# A minibinder against the ATP-binding protein EcfA2

The target was energy-coupling factor transporter ATP-binding protein EcfA2 from Desulfobulbaceae, possibly represented here by a single domain.

Target sequence: MNAYLIIGEPGTRKSSLLRSLTGCFNRNYRDIELLDGTTIKLYARVSTLQESKTNARDFIAEVAKRDCPNVIFSLLPDPNPLFPIPYPDAQSYIDTFLEAGWHFVRTAVVGVHPISPTIPHVAHFPRAASQPINIVARNIRAHFEWY

The site ran from a helix bearing Ser16, Arg19 and Ser20, through a loop containing Phe25 and Asn26, to a strand spanning Asn28 to Glu33. Arg13, Ile133 and Arg141 lay nearby. The 72-residue minibinder met this surface with three helices.

Starting binder: QLIPLTEEDLENVAWLMELGMSERDGRELITRMKQDLSEEDQEAFEQEIGRHLQRGGTRDPLDLYREFMRRR

This is the structural model for those sequences.
């Protein structure tokens, strides 16, 4: 599984940014053109996993049913404040996905949270909440190496 | 439209408003998509929205929907 990830606290517009990057309203497949001219098929899941009560094993099973080698999704940096044990911090989710053999291609941290996930190709977008959504999405798309 | 919108639907309306739509037009688009489109057609329409946004397009998503429906 090849993963593109958006990490941000509530109010950083993670779900709206994911919608703007993909055109996906809730959950759907998307053909994404890369800067190198190739096209990938990608499964987009808009709702943040901790906020939608989806643990890492549930999401692995969800994605496995899609028969799609690429995924985009989002995480809170910190645990779900009401249910922190089943829906832990972003690094705990990432560790579970890495153990399942997932590869994190590119990751965007939106907002000012200082999280430094132990995966390659992480970029920070600290002003994401104060810019027009199309500008933030364009900058994230460039980091993802999408056309 | 009298179809009740879910919390998820209202999140989509808020996103469409960030793209420059009025609340009324955003609600209309979500309602029409739920009423008129199969899952397959929703995927196809969302793909067109994504391509449009990727290319920096500024067309009203409700106008894109109407054009999509004419081509079906």
């Amino acid at each position: 599984m090849n993963a593109y990830l958006i990490i941000g606290e509530p109010g950083t517009r993670k779900s709206s940014l994911l919608r703007s990057l993909t055109g996906c309203f809730n959950r759907n497949y998307r053909d994404i053109e890369l800067l190198d001219g190739t096209t990938i098929k990608l499964y987009a899941r808009v709702s943040t996993l901790q906020e939608s009560k989806t643990n890492a094993r549930d999401f692995i099973a969800e994605v496995a049913k899609r028969d799609c080698p690429n995924v985009i999704f989002s995480l809170l940096p910190d645990p779900n404040p009401l249910f922190p044990i089943p829906y832990p911090d972003a690094q705990s989710y990432i560790d579970t996905f890495l153990e399942a053999g997932w590869h994190f291609v590119r990751t965007a941290v939106v907002g000012v949270h200082p999280i430094s996930p132990t995966i390659p190709h992480v970029a920070h977008f600290p002003r994401a909440a104060s810019q027009p959504i199309n500008i933030v999405a364009r900058n994230i798309r460039a980091h993802f190496e999408w056309y | 439209q009298l179809i009740p919108l879910t919390e998820e639907d209202l999140e989509n309306v808020a996103w469409l408003m960030e793209l420059g739509m009025s609340e009324r037009d955003g609600r209309e688009l979500i309602t029409r998509m739920k009423q008129d489109l199969s899952e397959e057609d929703q995927e196809a329409f969302e793909q067109e929205i994504g391509r449009h946004l990727q290319r920096g397009g500024t067309r009203d998503p409700l106008d894109l929907y109407r054009e999509f429906m004419r081509r079906r």

All structures were computer models, and the binding outcomes were predicted from them rather than measured.

## Trial 1: Valine in place of Leu16, glutamine in place of Arg72

Predicted affinity decreased, and the starting design remained the baseline, the best design so far. Binder Val16 still lay against target Phe25, while position 72 had no stable contact in either form. The shorter valine may have fitted the ring less closely, although it was not tested alone.

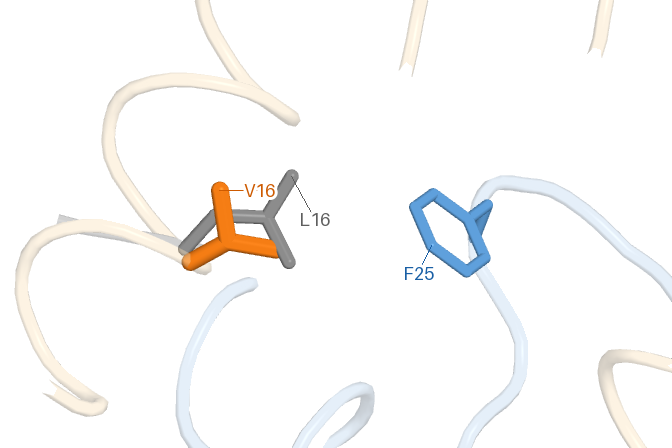
Valine in place of Leu16 beside target Phe25, with the old side chain gray, the new orange and the target blue. Throughout, dashed lines are the polar contacts of just the one model drawn; the description keeps to bonds found in a majority of the models.

## Trial 2: Histidine in place of Trp15, threonine in place of Glu46, asparagine in place of Gly50

Predicted binding was much weaker, and the binder could not be placed reliably. Its Trp15 had covered target Ser16, Arg19, Ser20 and Phe25, Glu46 had hydrogen-bonded to the target's Phe25 backbone and Asn28, and the Gly50 backbone had bonded to target Arg30. Shrinking the first two residues or crowding the third could have spoiled the fit.

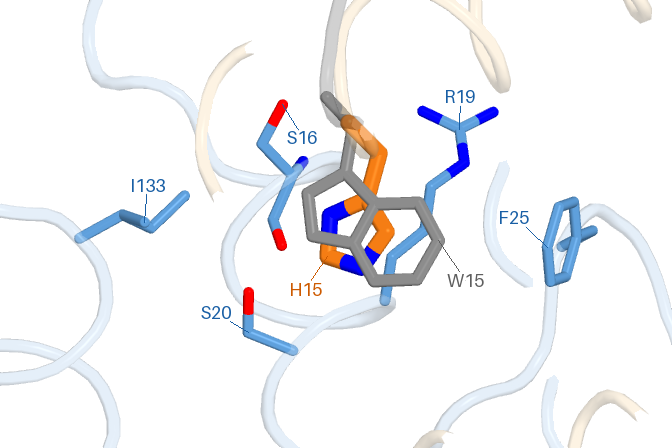
Histidine in place of Trp15, overlaid on the baseline pose near target Ser16, Arg19, Ser20 and Phe25.

## Trial 3: Glutamine in place of Glu43, tryptophan in place of Phe45

Predicted affinity increased, and both mutations entered the baseline. Binder Gln43 stayed against target Asn28 but left Tyr29, while Trp45 grazed target Phe25, where phenylalanine had made no lasting contact. Target Arg30 exchanged a hydrogen bond with binder Gln47 for one with Gln54, and binder Arg55 lost its salt bridge to target Glu33. These mixed changes did not clearly explain the gain.

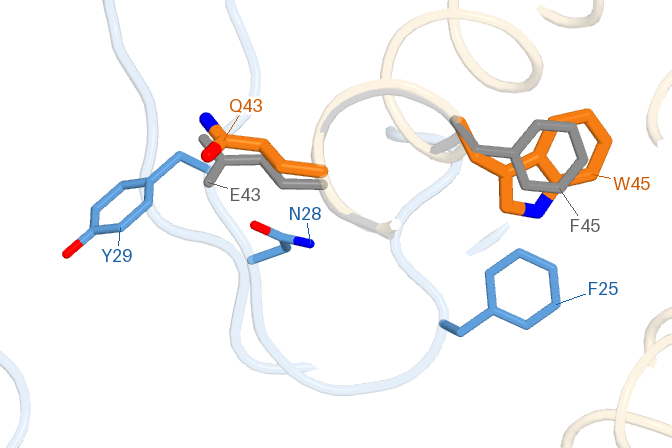
Glutamine in place of Glu43 and tryptophan in place of Phe45, with target Phe25, Asn28 and Tyr29.

## Trial 4: Leucine in place of Trp15, aspartate in place of Gln47

This pair was predicted to be very harmful and was discarded. The binder shifted to a different pose, in which Leu15 touched target Arg19, Phe25, Asn26 and Ser47 but lacked tryptophan's contacts with Ser16 and Ser20. Binder Asp47 formed a salt bridge with target Arg30 and a hydrogen bond to Asn28, losing the bond to the Asp31 backbone. The new contacts apparently could not replace the old.

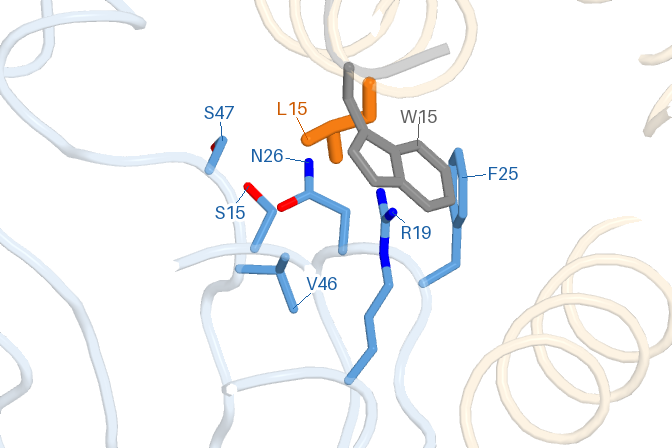
Leucine in place of Trp15 near target Arg19, Phe25 and Ser47, with the baseline overlaid on the variant's pose.

## Trial 5: Phenylalanine in place of Leu16, methionine in place of Gln47

Predicted affinity fell sharply, leaving the baseline unchanged and no dependable model of the variant. Phenylalanine may have crowded target Phe25, and methionine's side chain lacks the amide with which glutamine can bond to the target's Asp31 backbone.

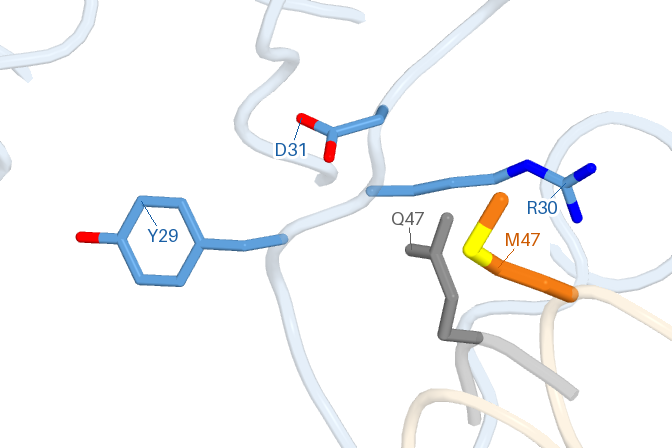
Methionine in place of Gln47, with target Tyr29, Arg30 and Asp31.

## Trial 6: Tyrosine in place of Glu18, tryptophan in place of Gln43

Much weaker predicted binding ruled out this pair, whose pose was uncertain. Binder Glu18 had formed a salt bridge with target Arg13, which neutral tyrosine cannot reproduce. Tryptophan may also have been too bulky beside target Asn28.

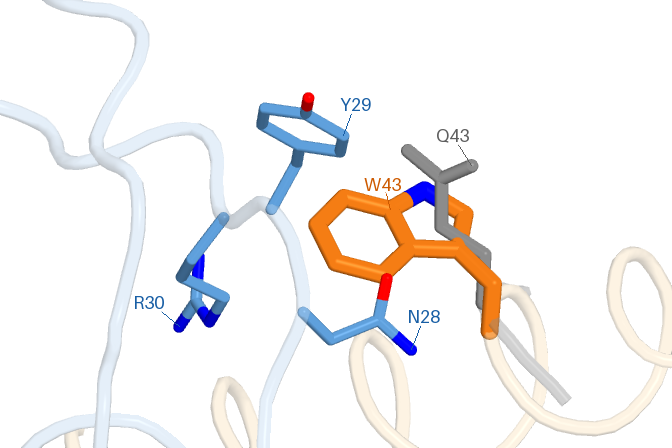
Tryptophan in place of Gln43, overlaid on the baseline pose near target Asn28, Tyr29 and Arg30.

## Trial 7: Aspartate in place of Glu11, arginine in place of Glu18, methionine in place of Gln47

Predicted affinity decreased greatly, no reliable pose emerged, and the baseline stood. Both salt bridges of the binder's first helix were plausibly affected: aspartate offered less reach toward target Arg19, and arginine brought a like charge toward target Arg13.

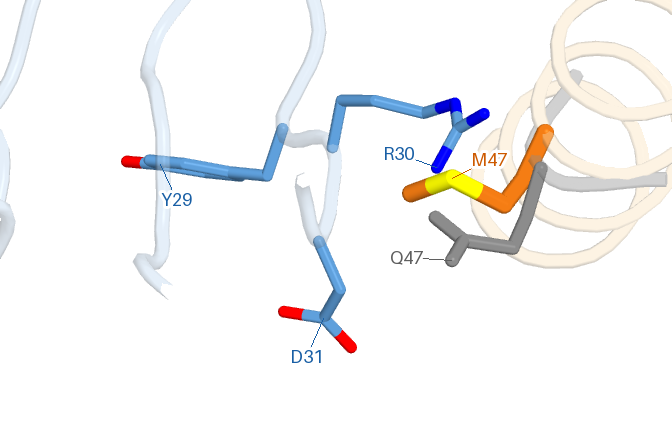
Methionine in place of Gln47, overlaid on the baseline pose near target Arg30 and Asp31.

## Trial 8: Arginine in place of Glu8, isoleucine in place of Trp15, leucine in place of Ile49

Together these mutations were predicted to be very harmful, and none was kept. Binder Glu8 had rested on target Asn26, and binder Ile49 on target Gly23, but the new contacts could not be assigned. Losing tryptophan's broad ring and hydrogen-bond donor was one plausible cause.

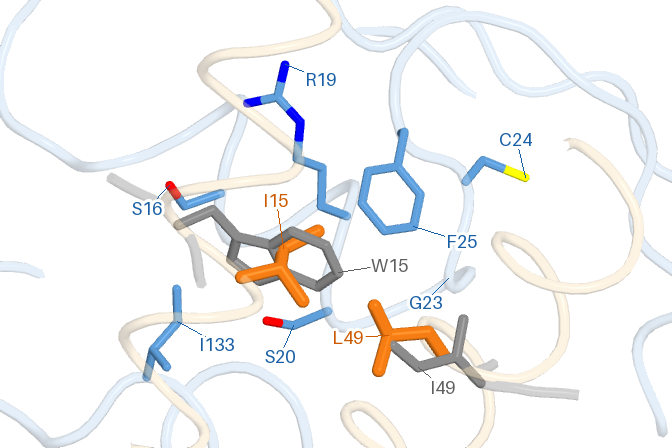
Isoleucine in place of Trp15 and leucine in place of Ile49, overlaid on the baseline pose near target Ser20, Gly23 and Phe25.

## Trial 9: Isoleucine in place of Asn12, valine in place of Gln54

Predicted binding was far weaker, so the baseline held. Binder Ile12 still touched target Phe25 but lost the hydrogen bonds to Arg19 and Asn26. Binder Val54 traded a bond to target Arg30 for contact with Thr22 and Ile32, and its backbone bonded to target Arg141. Nonpolar side chains seemed a poor exchange for this pair of amides.

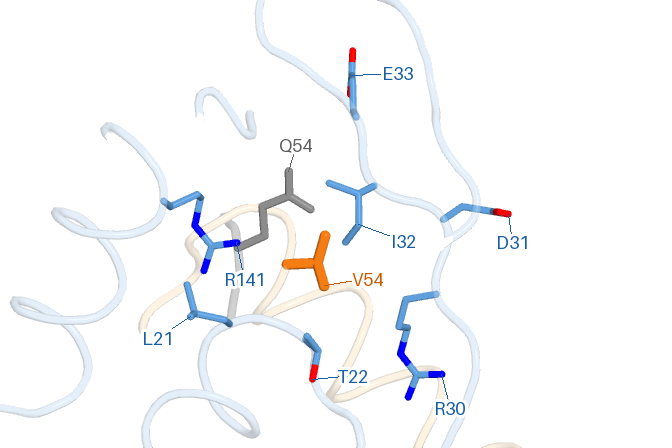
Valine in place of Gln54, with target Thr22, Arg30, Ile32 and Arg141.

## Trial 10: Glutamine in place of Glu8, leucine in place of Glu18

A large decrease in predicted affinity excluded this variant, and its placement was unresolved. Leucine might have preserved binder Glu18's contact with target Ile133, but it could not pair with target Arg13. Removing the charge at binder position 8 may also have mattered.

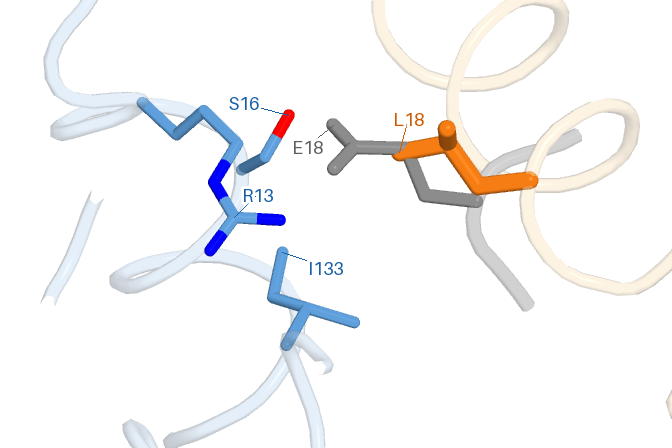
Leucine in place of Glu18, overlaid on the baseline pose near target Arg13, Ser16 and Ile133.

## Trial 11: Tryptophan in place of Glu18, asparagine in place of Leu53

Predicted binding weakened greatly, and neither mutation was retained. The binder lost both its acidic partner for target Arg13 and the leucine that had covered target Ser20. Either loss could have contributed, but the modeled pose was too uncertain to interpret.

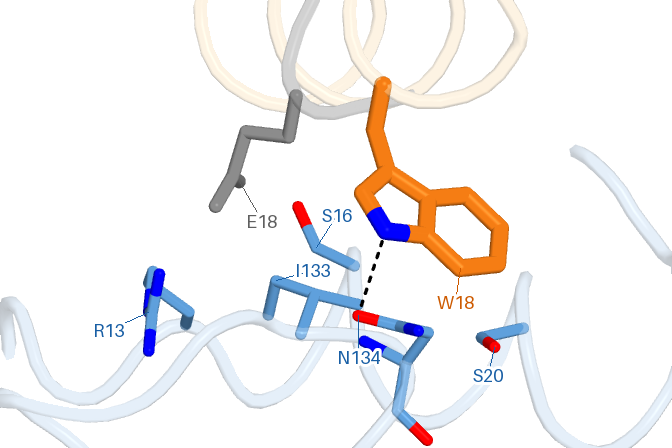
Tryptophan in place of Glu18, with target Arg13, Ser16 and Ile133.

## Trial 12: Asparagine in place of Thr6, valine in place of Ile49, asparagine in place of Arg51

Predicted binding was stronger, and all three mutations joined the baseline. Binder Arg51 had sat close to the likewise positive target Arg30. Asn51 hydrogen-bonded to that arginine instead, as did the backbone of binder Gln47. Binder Val49 kept the contact with target Gly23, and position 6 still had no persistent partner. Replacing repulsion with a hydrogen bond was the likeliest explanation, although no variant isolated it.

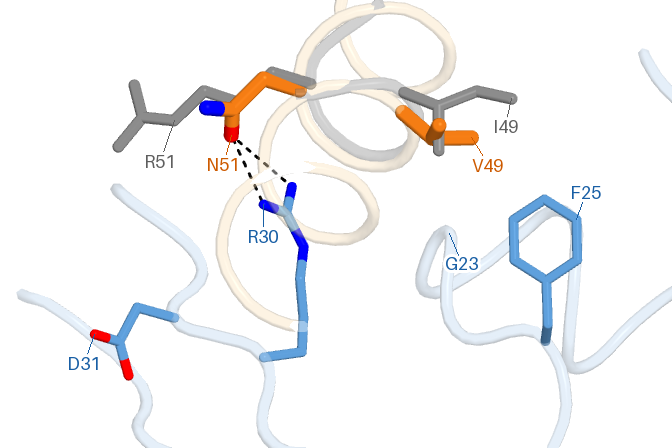
Valine in place of Ile49 and asparagine in place of Arg51, with target Gly23 and Arg30.

## Trial 13: Threonine in place of Glu8, phenylalanine in place of Met33, glutamate in place of Trp45

Against the new baseline, predicted affinity dropped steeply, and the set was rejected. Binder Thr8 only brushed target Asn26, which lost its hydrogen bonds to binder positions 8 and 12. Binder Phe33 maintained contact with target Phe25, whereas Glu45 did not. A looser hold on this loop may have outweighed new hydrogen bonds to target Asn28 and Tyr29.

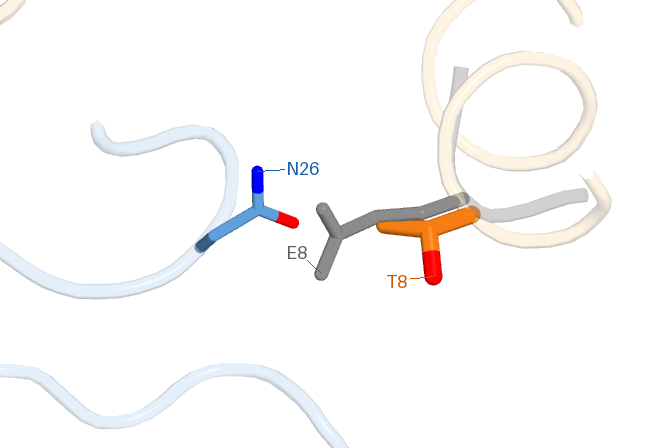
Threonine in place of Glu8, with target Asn26.

## Trial 14: Glutamine in place of Glu8, arginine in place of Gln47

The combination was predicted to be very harmful and was dropped. Binder Gln8 touched target Asn26 without hydrogen-bonding to it. Binder Arg47 lay against target Arg30 but lost glutamine's bonds to that residue and the Asp31 backbone, probably adding charge repulsion as well.

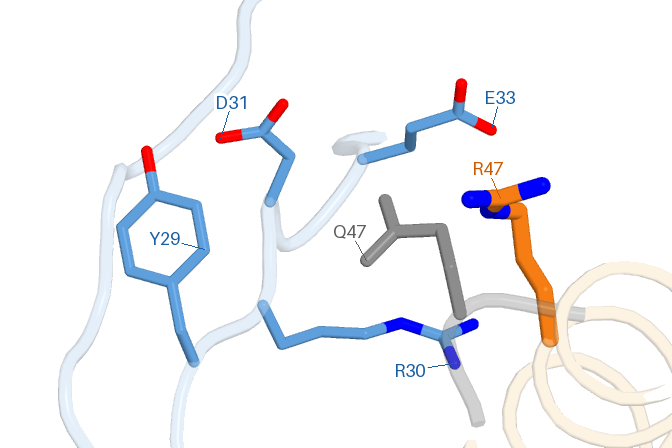
Arginine in place of Gln47, with target Arg30 and Asp31.

## Trial 15: Tryptophan in place of Gln47, tyrosine in place of Asn51, arginine in place of Gln54

Predicted binding was far weaker, with no trustworthy pose, and the baseline stayed. All three original binder amides had hydrogen-bonded to target Arg30. Two bulky rings and a positive charge presumably suited that arginine poorly.

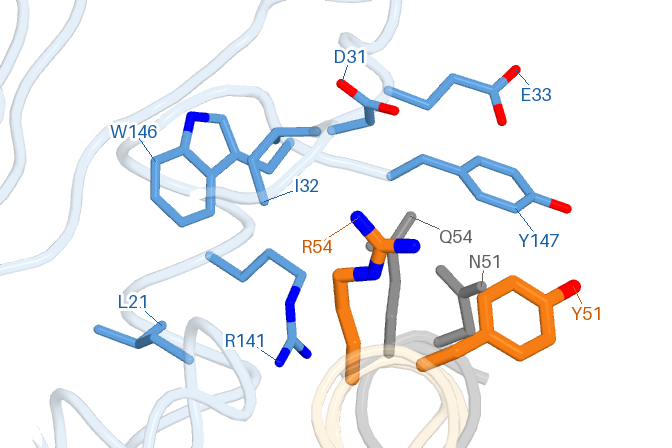
Arginine in place of Gln54 and tyrosine in place of Asn51, with target Asp31, Glu33 and Arg141.

## Trial 16: Histidine in place of Glu8, asparagine in place of Glu46

This pair greatly decreased predicted affinity and was set aside. The two binder glutamates had hydrogen-bonded to target Asn26, Asn28 and the Phe25 backbone. Their replacements may have lacked the necessary reach or charge, though the variant's contacts remained undetermined.

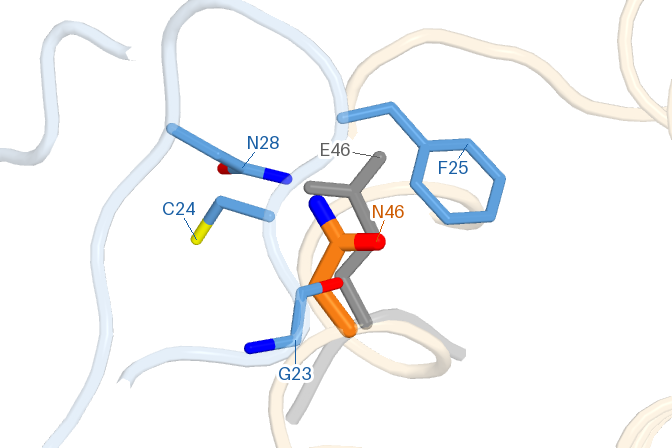
Asparagine in place of Glu46, with target Cys24, Phe25 and Asn28.

## Trial 17: Leucine in place of Trp15, lysine in place of Glu18, leucine in place of Gln43

Predicted binding weakened severely, the pose was unreliable, and nothing was carried forward. Binder Leu15 could not supply tryptophan's hydrogen bonds to target Ser16 and Ser20, while lysine probably repelled target Arg13. Binder Gln43's contacts with target Asn28 and Tyr29 may also have suffered.

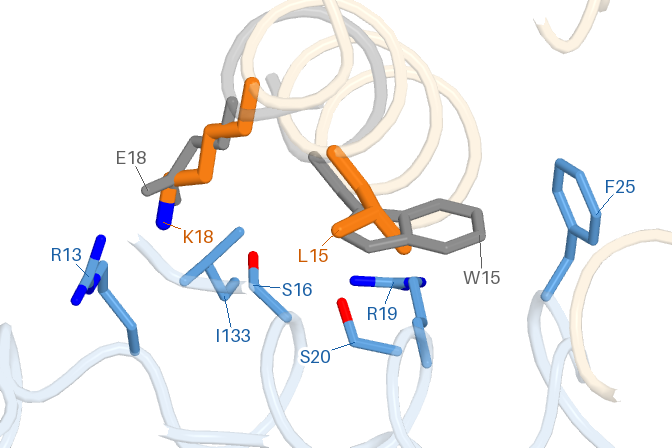
Leucine in place of Trp15 and lysine in place of Glu18, overlaid on the baseline pose near target Arg13, Ser16 and Ser20.

## Trial 18: Alanine in place of Glu11, phenylalanine in place of both Leu19 and Leu53

Predicted affinity was much lower, so the baseline remained. Alanine removed the charge that had paired with target Arg19. Both binder leucines had bordered target Ser20, Leu19 only lightly, and larger rings may have crowded it, but no well-defined pose was available to confirm this.

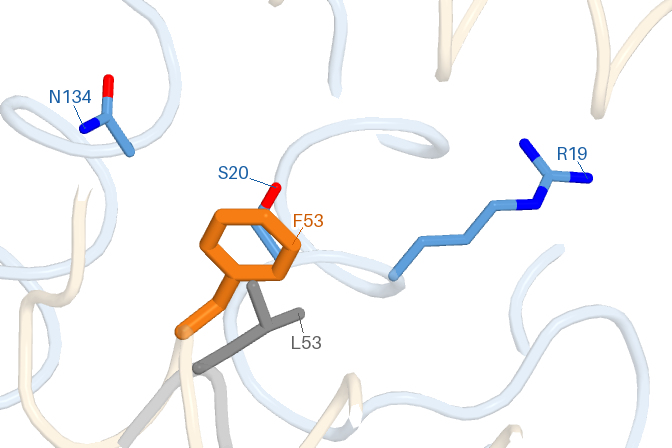
Phenylalanine in place of Leu53, with target Arg19, Ser20 and Asn134.

## Trial 19: Glutamine in place of Glu8, glutamate in place of Gln54

These mutations were predicted to be very harmful together and were not adopted. Binder Gln8 kept the hydrogen bond to target Asn26, and binder Glu54 gained salt bridges with target Arg30 and Arg141. However, binder positions 47 and 54 lost their bonds to the backbone of target Asp31 and Glu33. Glutamate's side chain cannot donate to a backbone carbonyl, and that hold on the strand may have mattered more than charge pairing.

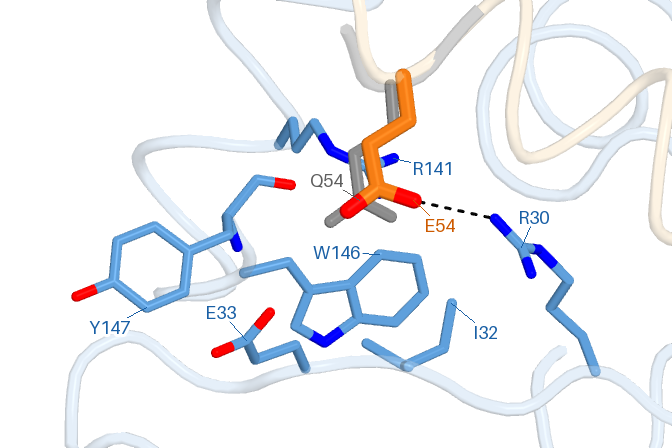
Glutamate in place of Gln54, with target Arg30, Glu33 and Arg141.

## The final design and the target's preferences

The best design came from trial 12, with far stronger predicted binding than the start and a confidently modeled interface. Its new residues were Asn6, Gln43, Trp45, Val49 and Asn51.

Final binder: QLIPLNEEDLENVAWLMELGMSERDGRELITRMKQDLSEEDQQAWEQEVGNHLQRGGTRDPLDLYREFMRRR

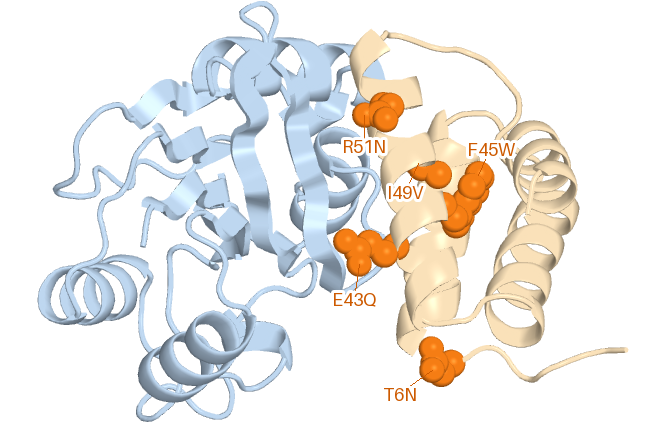
The final complex, with the target pale blue, the binder pale orange and the mutated side chains as orange spheres.

Because every trial combined mutations, the preferences of single positions remained inferences. On the binder's first helix, the predictions favored tryptophan at 15, spanning target Ser16, Arg19, Ser20 and Phe25, and glutamates at 11 and 18, paired with target Arg19 and Arg13. Binder Glu8, Asn12 and Glu46 supplied hydrogen bonds around the target's Phe25 loop. Aliphatic side chains or methionine at binder positions 30, 33, 49 and 53 covered target Phe25, Gly23 and Ser20.

Along the third helix, the predictions favored neutral amides at 43, 47, 51 and 54, with glycine at 50, facing the target strand around Arg30. They disfavored designs that put positive charge beside target Arg13 or Arg30, shrank binder Trp15, or exchanged hydrogen-bonding residues for nonpolar or bulky ones.